An antibody Fv against a Desulfonatronum structural protein

The binder covered a largely helical surface of the target, where hydrophobic and aromatic side chains lay among polar residues and adjoining loops. The target was a structural protein from Desulfonatronum sp. SC1, possibly a single domain of it. All structures and binding effects described here were computed, and none was tested by experiment.

Target sequence: MHQNNTDGIFEQFSTFEYGLRAMIKQVKTDIDKGHNSIAKLISKYAPSKENTTENYIKYVAAQTGIDRNAGLVSTKTALRNLIKAMVRFENGQNYPVSDKQFEEAYKLL

Starting heavy and light variable domains: VH: EVQLQQSGPELVKPGASVKMSCKASGYTSRFNFMHWNKQSHGKSLEWIGYIFLLNEDAGYNHKFKGKATLTVDKSSSTAYMDVRTLTSEDSAVYYCGRRGIFVVEYWGQGTTLTVSS VL: DVLMTQTPLSLPVSLGDQASISCRSSQTLLDIDGNYFLEWYLQKPGQSPKLLIYKVSSRASGVPDRFSGSGSGTDFTLKISRVEAEDLGVYYCFQAFFLPLTFGGGTKLEIK

The two are predicted to dock like this:
């Protein structure tokens, strides 16, 4: 959790936590609305270019150890594992999401 | 391999509004962010805000709240920025940039806005 | 807002020279994992900015190794070991950690 130092020069809300919160919130919402498998979820987010979508689904399934068609429930653990895999696929290995970063963003939901 | 194409230059009168666009091609996943930046002639860049392409969740630099509005056409992978109540201070080149939550690796070519009476 | 201060504002060089550009932030850019969210961009005349360095010292794809970044805390440096003509333009540091995201004022690298 970023600290808000009350001396007026540290109004802190890290861009990483804010952006990650937006991602978590949307994935949770989509699972709750019925896009409740890796295949359904990824197909919604990246519907173009069949090979790219398929590679994305395979990647997330492999990283999470969850079958691509298995029913998802939006638990904190499921969201953490999905988000870490999805962000790594989308952004490459240069900006991985750590468990600490996920926890801080999750608290902001 | 993402390419960002911005709409063409705009010449507008004070008091008007303008809507400019930024269209992504190549890898077009919507699980990502578009950032917008302003550069007045001869000056540095100012960050305007970001928008999550999937759902339009947006964050704004406080200096641009009420001035700029970010939107997304979910069907076309096109991000938009509306700038309202234009004055000469709004004359600038506006850039879109796409990347996850950290870096802007892909920049559009810029949209030049000139506000002149 | 985090203030990003660049020095010098203008840096005249001869081709082949070393160049060094400083950036100071008004507060630390260190995240809980020990990464500094400090970036460098080059904007050539008439072009969009282009990412050179992220996380202080990591070169973006296609950036030559004559560019190097260093620093910690609030003090950061971009070095160019041998300036080439394609390196001329305005360099910006940028902090990507606190909202609003902020750029430095720029350093113009030019022939003198």
């Amino acid at each position: 959790m970023h600290q808000n130092n009350t001396d007026g020069i540290f109004e802190q809300f890290s861009t990483f936590e804010y952006g990650l919160r937006a991602m978590i919130k949307q994935v949770k919402t989509d699972i709750d609305k019925g896009h409740n498998s890796i295949a359904k979820l990824i197909s919604k987010y990246a519907p173009s270019k069949e090979n790219t979508t398929e590679n994305y689904i395979k990647y997330v399934a492999a990283q999470t150890g969850i079958d691509r068609n298995a029913g998802l429930v939006s638990t904190k653990t499921a969201l953490r594992n999905l988000i870490k895999a999805m962000v790594r696929f989308e952004n490459g290995q240069n900006y991985p999401v750590s468990d600490k970063q996920f926890e801080e963003a999750y608290k902001l939901l | 391999e993402v390419q960002l194409q911005q709409s063409g230059p705009e010449l507008v009168k004070p008091g008007a509004s303008v809507k400019m666009s930024c269209k992504a091609s190549g890898y077009t996943s919507r699980f990502n962010f578009m950032h917008w930046n302003k550069q007045s002639h001869g000056k540095s860049l100012e960050w305007i805000g970001y928008i999550f392409l999937l759902n339009e969740d947006a964050g704004y630099n406080h200096k641009f709240k009420g001035k700029a509005t970010l939107t997304v056409d979910k069907s076309s992978s096109t991000a938009y920025m509306d700038v309202r109540t234009l004055t000469s201070e709004d004359s600038a080149v506006y850039y879109c940039g796409r990347r996850g939550i950290f870096v802007v690796e892909y920049w559009g070519q810029g949209t030049t806005l000139t506000v002149s009476s | 807002d985090v203030l990003m201060t660049q020095t010098p504002l203008s840096l005249p060089v001869s081709l082949g020279d070393q160049a060094s550009i400083s950036c100071r932030s008004s507060q630390t850019l260190l995240d809980i994992d020990g990464n500094y969210f400090l970036e460098w961009y080059l904007q050539k005349p008439g072009q969009s900015p282009k990412l050179l360095i992220y996380k202080v010292s990591s070169r973006a794809s296609g950036v030559p190794d004559r560019f190097s970044g260093s620093g910690s805390g609030t003090d950061f440096t971009l070095k160019i070991s041998r300036v080439e003509a394609e390196d001329l333009g305005v360099y910006y540091c940028f902090q990507a950690f606190f909202l609003p995201l902020t750029f430095g004022g720029g350093t113009k690298l030019e022939i003198k």

Numbering runs sequentially along each chain, without an antibody numbering scheme. Binder residues are marked heavy or light, and all others belong to the target. Each variant was built on and compared with the reference, the best design up to that point.

1. Heavy p.Gly100Leu, in CDR-H3, was a better predicted binder and became the reference. The glycine had only grazed target Asn91. Leucine lay against Met23, Val87, Glu90 and Asn91, and its backbone hydrogen-bonded to Asn91, although neighbouring heavy Ile101 lost contact with Leu20. The branched side chain probably buried a partly hydrophobic patch that glycine had left uncovered.

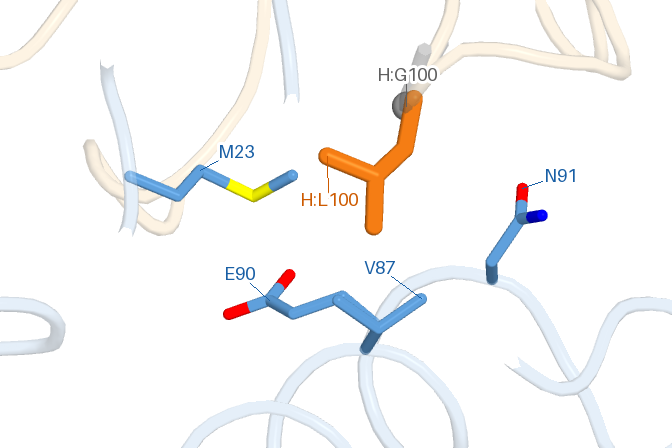
Heavy p.Gly100Leu, with the old residue in gray, the new one in orange, and target Met23, Val87, Glu90 and Asn91 in blue. These views use one predicted model apiece and draw its polar contacts as dashes; only those that persist from model to model count as bonds in the text.

2. Heavy p.Phe31Leu, in CDR-H1, came out behind in the prediction and was dropped. Phenylalanine had reached target Met23, Val27, Tyr45, Met86 and Glu90, whereas leucine kept only Met23 and Tyr45. Light Phe37 gained contact with Phe16 elsewhere. Leucine is also hydrophobic, so the likely cost was its poorer reach across this broad patch.

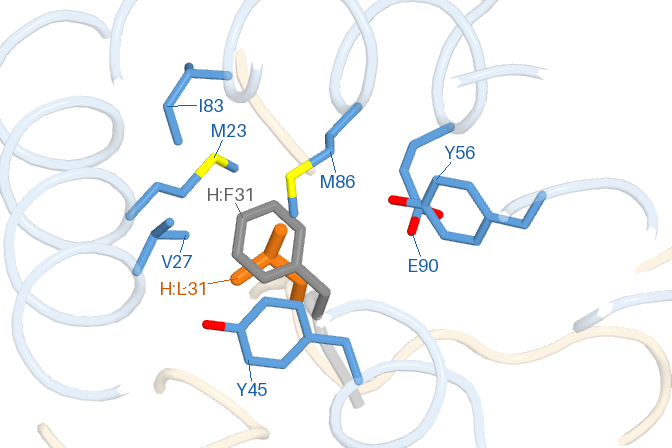
Heavy p.Phe31Leu among target Met23, Val27, Tyr45, Met86 and Glu90.

3. Light p.Leu30Gly, in CDR-L1, was predicted to destabilize the complex, and the reference stayed. Neither residue touched the target consistently. The backbone hydrogen bond from heavy Leu100 to Asn91 disappeared, but the contacts offered no clear explanation. Glycine may have loosened a loop whose next residues met the target.

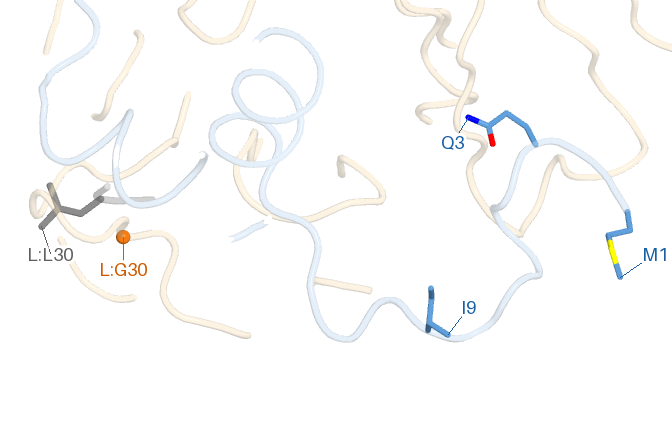
Light p.Leu30Gly with target Met1, Gln3 and Ile9.

4. Light p.Leu30Thr left the modelled interaction essentially unchanged and was not kept. Threonine made no lasting target contact either, while light Asp33 gained one with Lys100. The bond from heavy Leu100 to Asn91 vanished again, so its loss was unlikely to explain the glycine result. Having a side chain here, even a small polar one, may have been enough to support the loop.

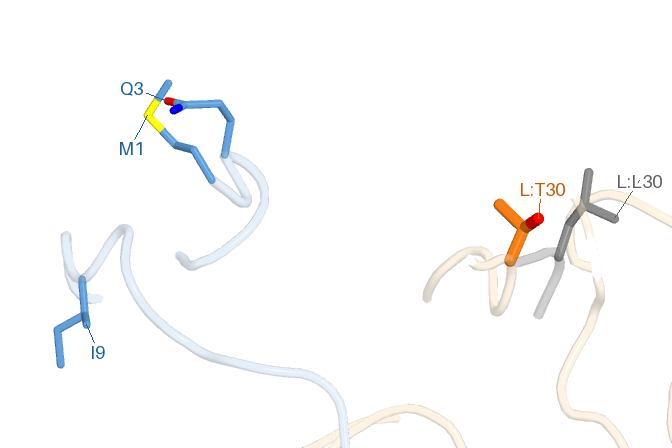
Light p.Leu30Thr with target Met1, Gln3 and Ile9.

5. With heavy p.Val103Ile, in CDR-H3, the prediction came out level and the reference stood. Valine had rested against target Tyr95, but isoleucine found no stable partner, and heavy Leu100 again lost its bond to Asn91. The valine contact apparently contributed little.

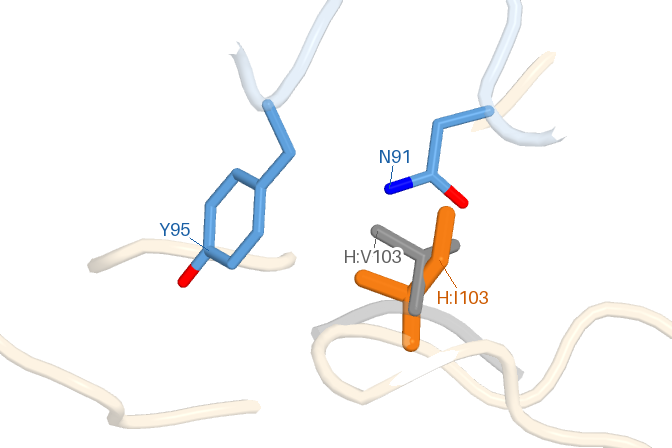
Heavy p.Val103Ile beside target Asn91 and Tyr95.

6. Heavy p.Phe52Gly, in CDR-H2, was a far poorer predicted binder and was discarded. The ring had covered target Ala22, Met23 and Gln26 along one helix. With glycine, the binder could not be placed reliably, so no new contacts could be read. Removing the ring probably emptied a central part of the interface and may also have made the loop more flexible.

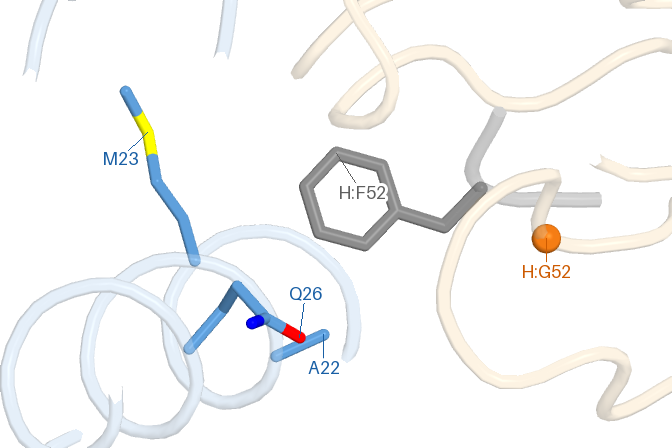
Heavy p.Phe52Gly against target Ala22, Met23 and Gln26.

7. Heavy p.Phe31Lys was expected to hurt binding severely and was set aside. The phenylalanine contacts with target Met23, Val27, Tyr45, Met86 and Glu90 gave way to an uncertain binding arrangement. Burying a charge among mostly hydrophobic residues is costly, even with a glutamate nearby, which could explain why lysine fared worse than leucine.

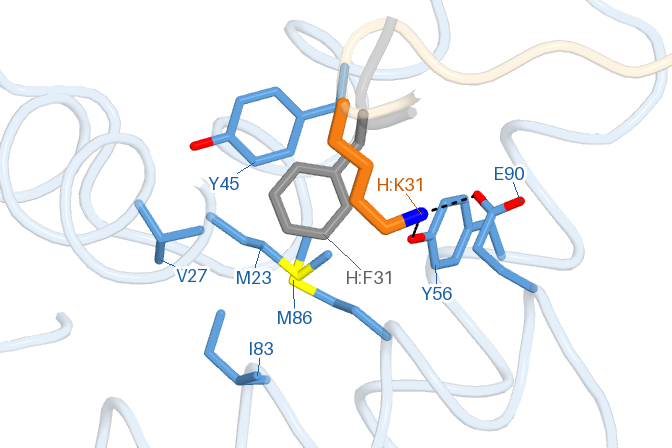
Heavy p.Phe31Lys among target Met23, Val27, Tyr45, Met86 and Glu90.

8. Heavy p.Ile101Thr, in CDR-H3, made no appreciable difference to predicted binding and was not adopted. Isoleucine had touched target Phe16 and Met23, while threonine kept Phe16 and hydrogen-bonded to Asn91. Heavy Leu100 lost its own bond to Asn91, and light Asp33 met Lys100. The new polar contact may have offset the reduced hydrophobic surface.

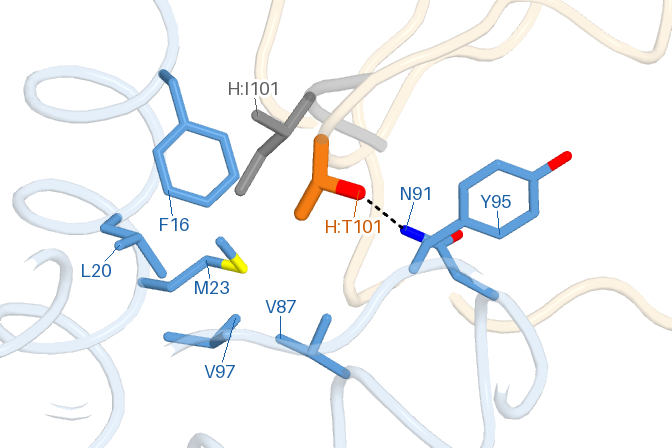
Heavy p.Ile101Thr near target Phe16, Leu20, Met23 and Asn91.

9. Heavy p.Tyr27Ile, in CDR-H1, was expected neither to help nor to hurt, so tyrosine remained. It had leaned on target Thr52 and hydrogen-bonded to Glu90, whereas isoleucine held no persistent contact. These interactions seemed dispensable, perhaps because heavy Ser29 also provided a partner for Glu90.

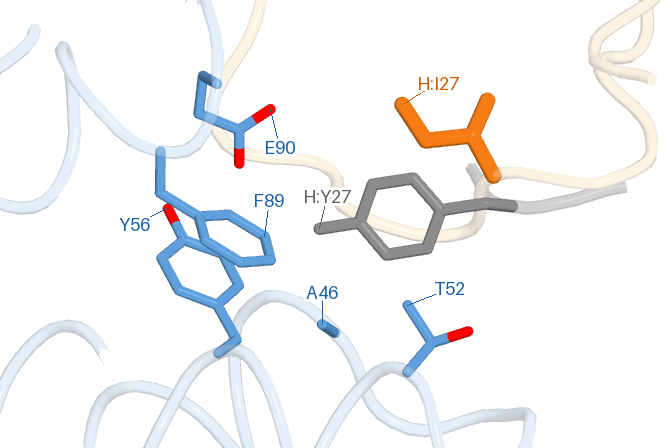
Heavy p.Tyr27Ile near target Thr52, Phe89 and Glu90.

10. Heavy p.Leu54Ala + light p.Phe98Lys came out ahead in the prediction, and both swaps entered the reference. In CDR-H2, leucine had touched target Gln26 and Tyr45, and alanine retained Tyr45. In CDR-L3, the phenylalanine contact with Gln12 was replaced by a hydrogen bond from lysine to the backbone of Glu11. Heavy Leu100 lost its bond to Asn91. Lysine plausibly suited this polar stretch, but neither swap was tried alone, so the credit could not be divided.

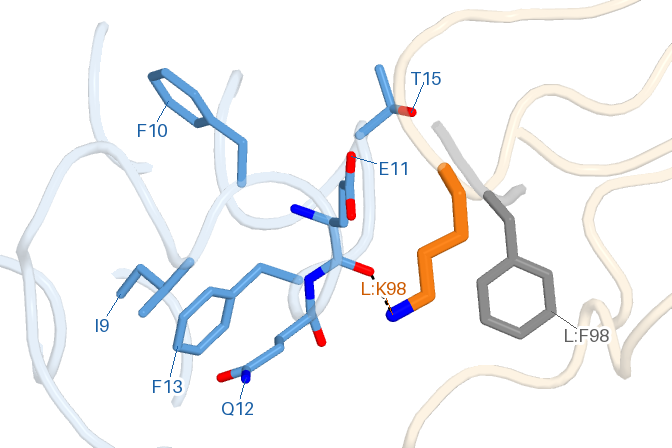
Light p.Phe98Lys beside target Glu11, Gln12 and Phe13.

11. The modelled interaction held steady with heavy p.Gly26Asp, in CDR-H1, and the swap was not retained. Both residues merely brushed target Glu50. The position was probably too peripheral for the added negative charge to matter.

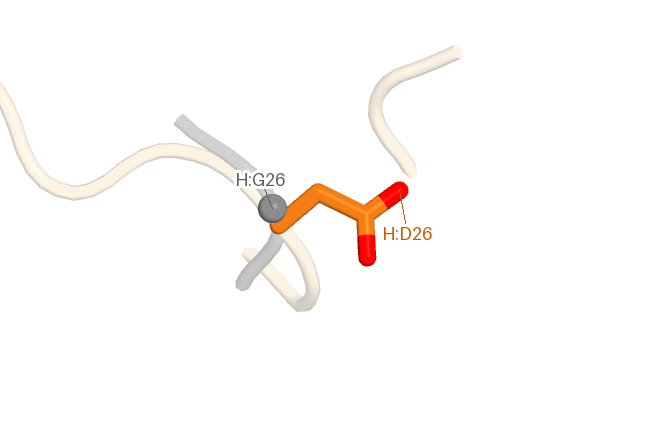
Heavy p.Gly26Asp, with no target residue close enough to be drawn.

12. Light p.Ala96His, in CDR-L3, was predicted to stabilize the complex and joined the reference. Alanine had scarcely reached target Thr15. Histidine lay against Tyr95 and hydrogen-bonded to it, while its backbone bonded to Thr15. Other contacts shifted too: heavy Ala54 moved from Tyr45 to Gln26, heavy Phe102 moved from Phe16 to Thr15, heavy Leu100 gained Met23, and heavy Asn55 packed less closely with Gln26. A polar ring likely suited Tyr95 because it could meet both the aromatic surface and the hydroxyl.

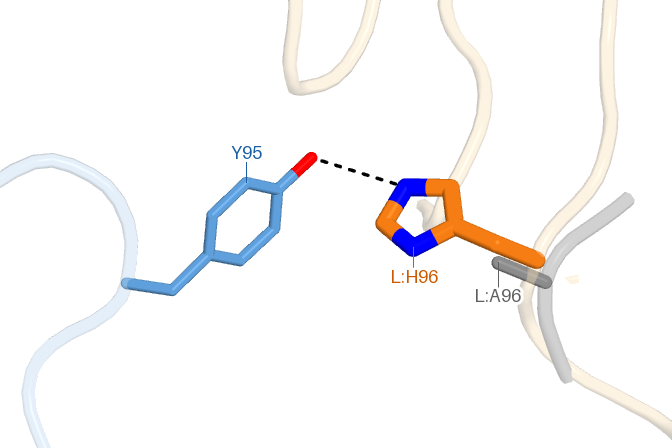
Light p.Ala96His beside target Tyr95.

13. Light p.Phe37Tyr, in CDR-L1, tied with the reference in the prediction and was not carried forward. Both rings touched target Phe16 and Tyr95, and the hydroxyl added a hydrogen bond to Gln101. Heavy Tyr27 gained contact with Tyr56, and light Ile32 with Gln101. However, light Asp33 lost its bond to Ser98, light Lys98 lost its bond to Glu11, and light Asp31 came near the similarly charged Glu17. Gains and losses may have cancelled.

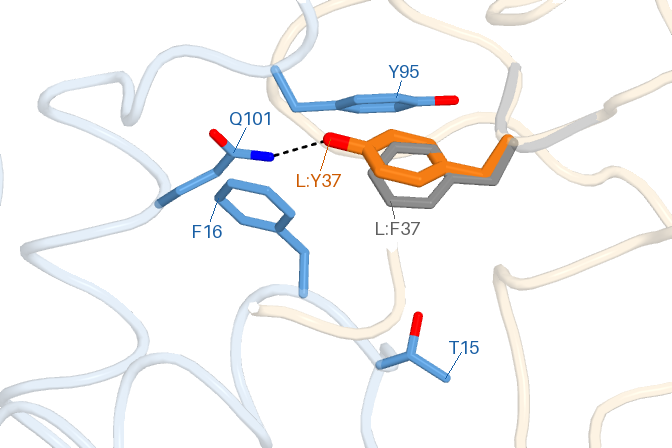
Light p.Phe37Tyr among target Thr15, Phe16, Tyr95 and Gln101.

14. Heavy p.Ile101Phe + light p.Phe97His was about as good a predicted binder as the reference, which was kept. Heavy Ile101 by now reached target Phe16, Gly19, Leu20, Met23 and Val87, and phenylalanine gave up Leu20 and Val87. In CDR-L3, histidine lost the contact with Ser14 and some bonding to Thr15, but preserved the hydrogen bond between their backbones. Light Lys98 also lost its bond to Glu11. That backbone pairing, which needs no particular side chain, may have helped the design tolerate the swaps.

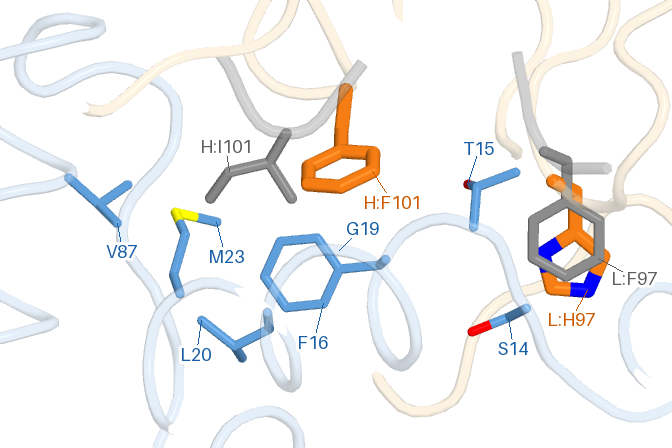
Heavy p.Ile101Phe + light p.Phe97His with target Ser14, Thr15, Phe16, Gly19, Leu20, Met23 and Val87.

15. Heavy p.Phe31Leu + light p.Phe37Tyr left predicted binding about where it was, and neither swap was kept. Leucine again lost target Val27, Met86 and Glu90, keeping Met23 and Tyr45 and adding Gln26. Tyrosine retained Phe16 and Tyr95 and bonded to Gln101. Among other shifts, heavy Tyr50 reached Phe10, while heavy Phe33 and Phe52 lost Met23. Leucine had come out behind on its own in an earlier reference, so either the tyrosine or the intervening swaps may have cushioned it. The contacts did not settle which.

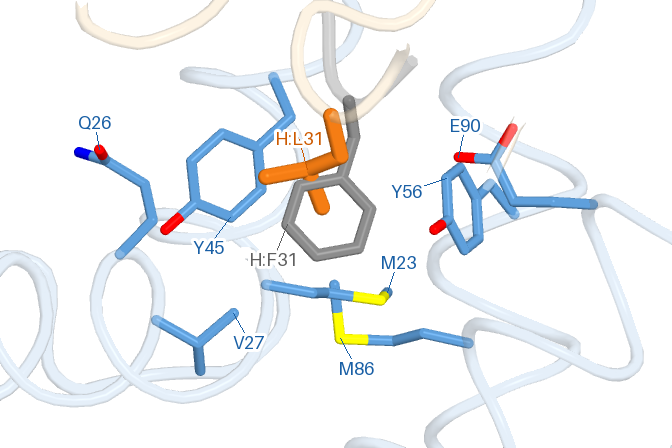
Heavy p.Phe31Leu among target Met23, Gln26, Val27, Tyr45, Met86 and Glu90.

The best design overall was variant 12, carrying heavy p.Leu54Ala + heavy p.Gly100Leu + light p.Ala96His + light p.Phe98Lys. It was a far better predicted binder than the starting Fv, and its interface was modelled with confidence.

Final sequences: VH: EVQLQQSGPELVKPGASVKMSCKASGYTSRFNFMHWNKQSHGKSLEWIGYIFLANEDAGYNHKFKGKATLTVDKSSSTAYMDVRTLTSEDSAVYYCGRRLIFVVEYWGQGTTLTVSS VL: DVLMTQTPLSLPVSLGDQASISCRSSQTLLDIDGNYFLEWYLQKPGQSPKLLIYKVSSRASGVPDRFSGSGSGTDFTLKISRVEAEDLGVYYCFQHFKLPLTFGGGTKLEIK

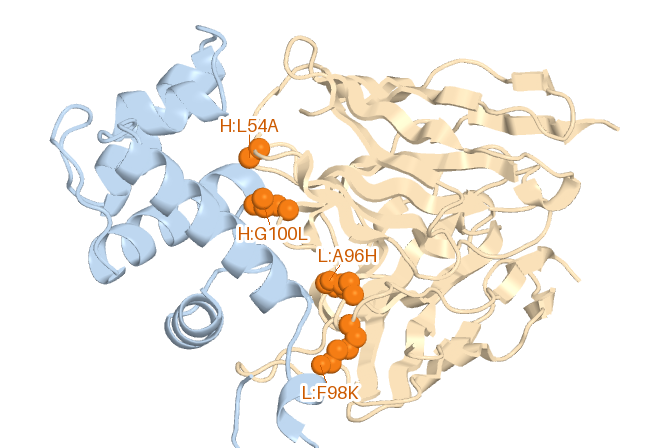
The whole final complex, with the target in pale blue, the binder in pale orange and the side chains that differ from the start as orange spheres.

For this target, the predictions favored hydrophobic coverage around Met23: aromatic rings at heavy 31 and 52, and leucine at heavy 100, reaching Val87. Beside target Tyr95, they favored a ring capable of hydrogen bonding, supplied by histidine at light 96. A small residue at heavy 54 and lysine at light 98 were favored as a pair. Heavy 26, 27, 101 and 103 tolerated the swaps tried, and an added side-chain hydrogen bond was no guarantee of a predicted gain. The predictions argued most strongly against lysine at heavy 31 and glycine at heavy 52. They also disfavored glycine at light 30 and, depending on the rest of the design, leucine at heavy 31.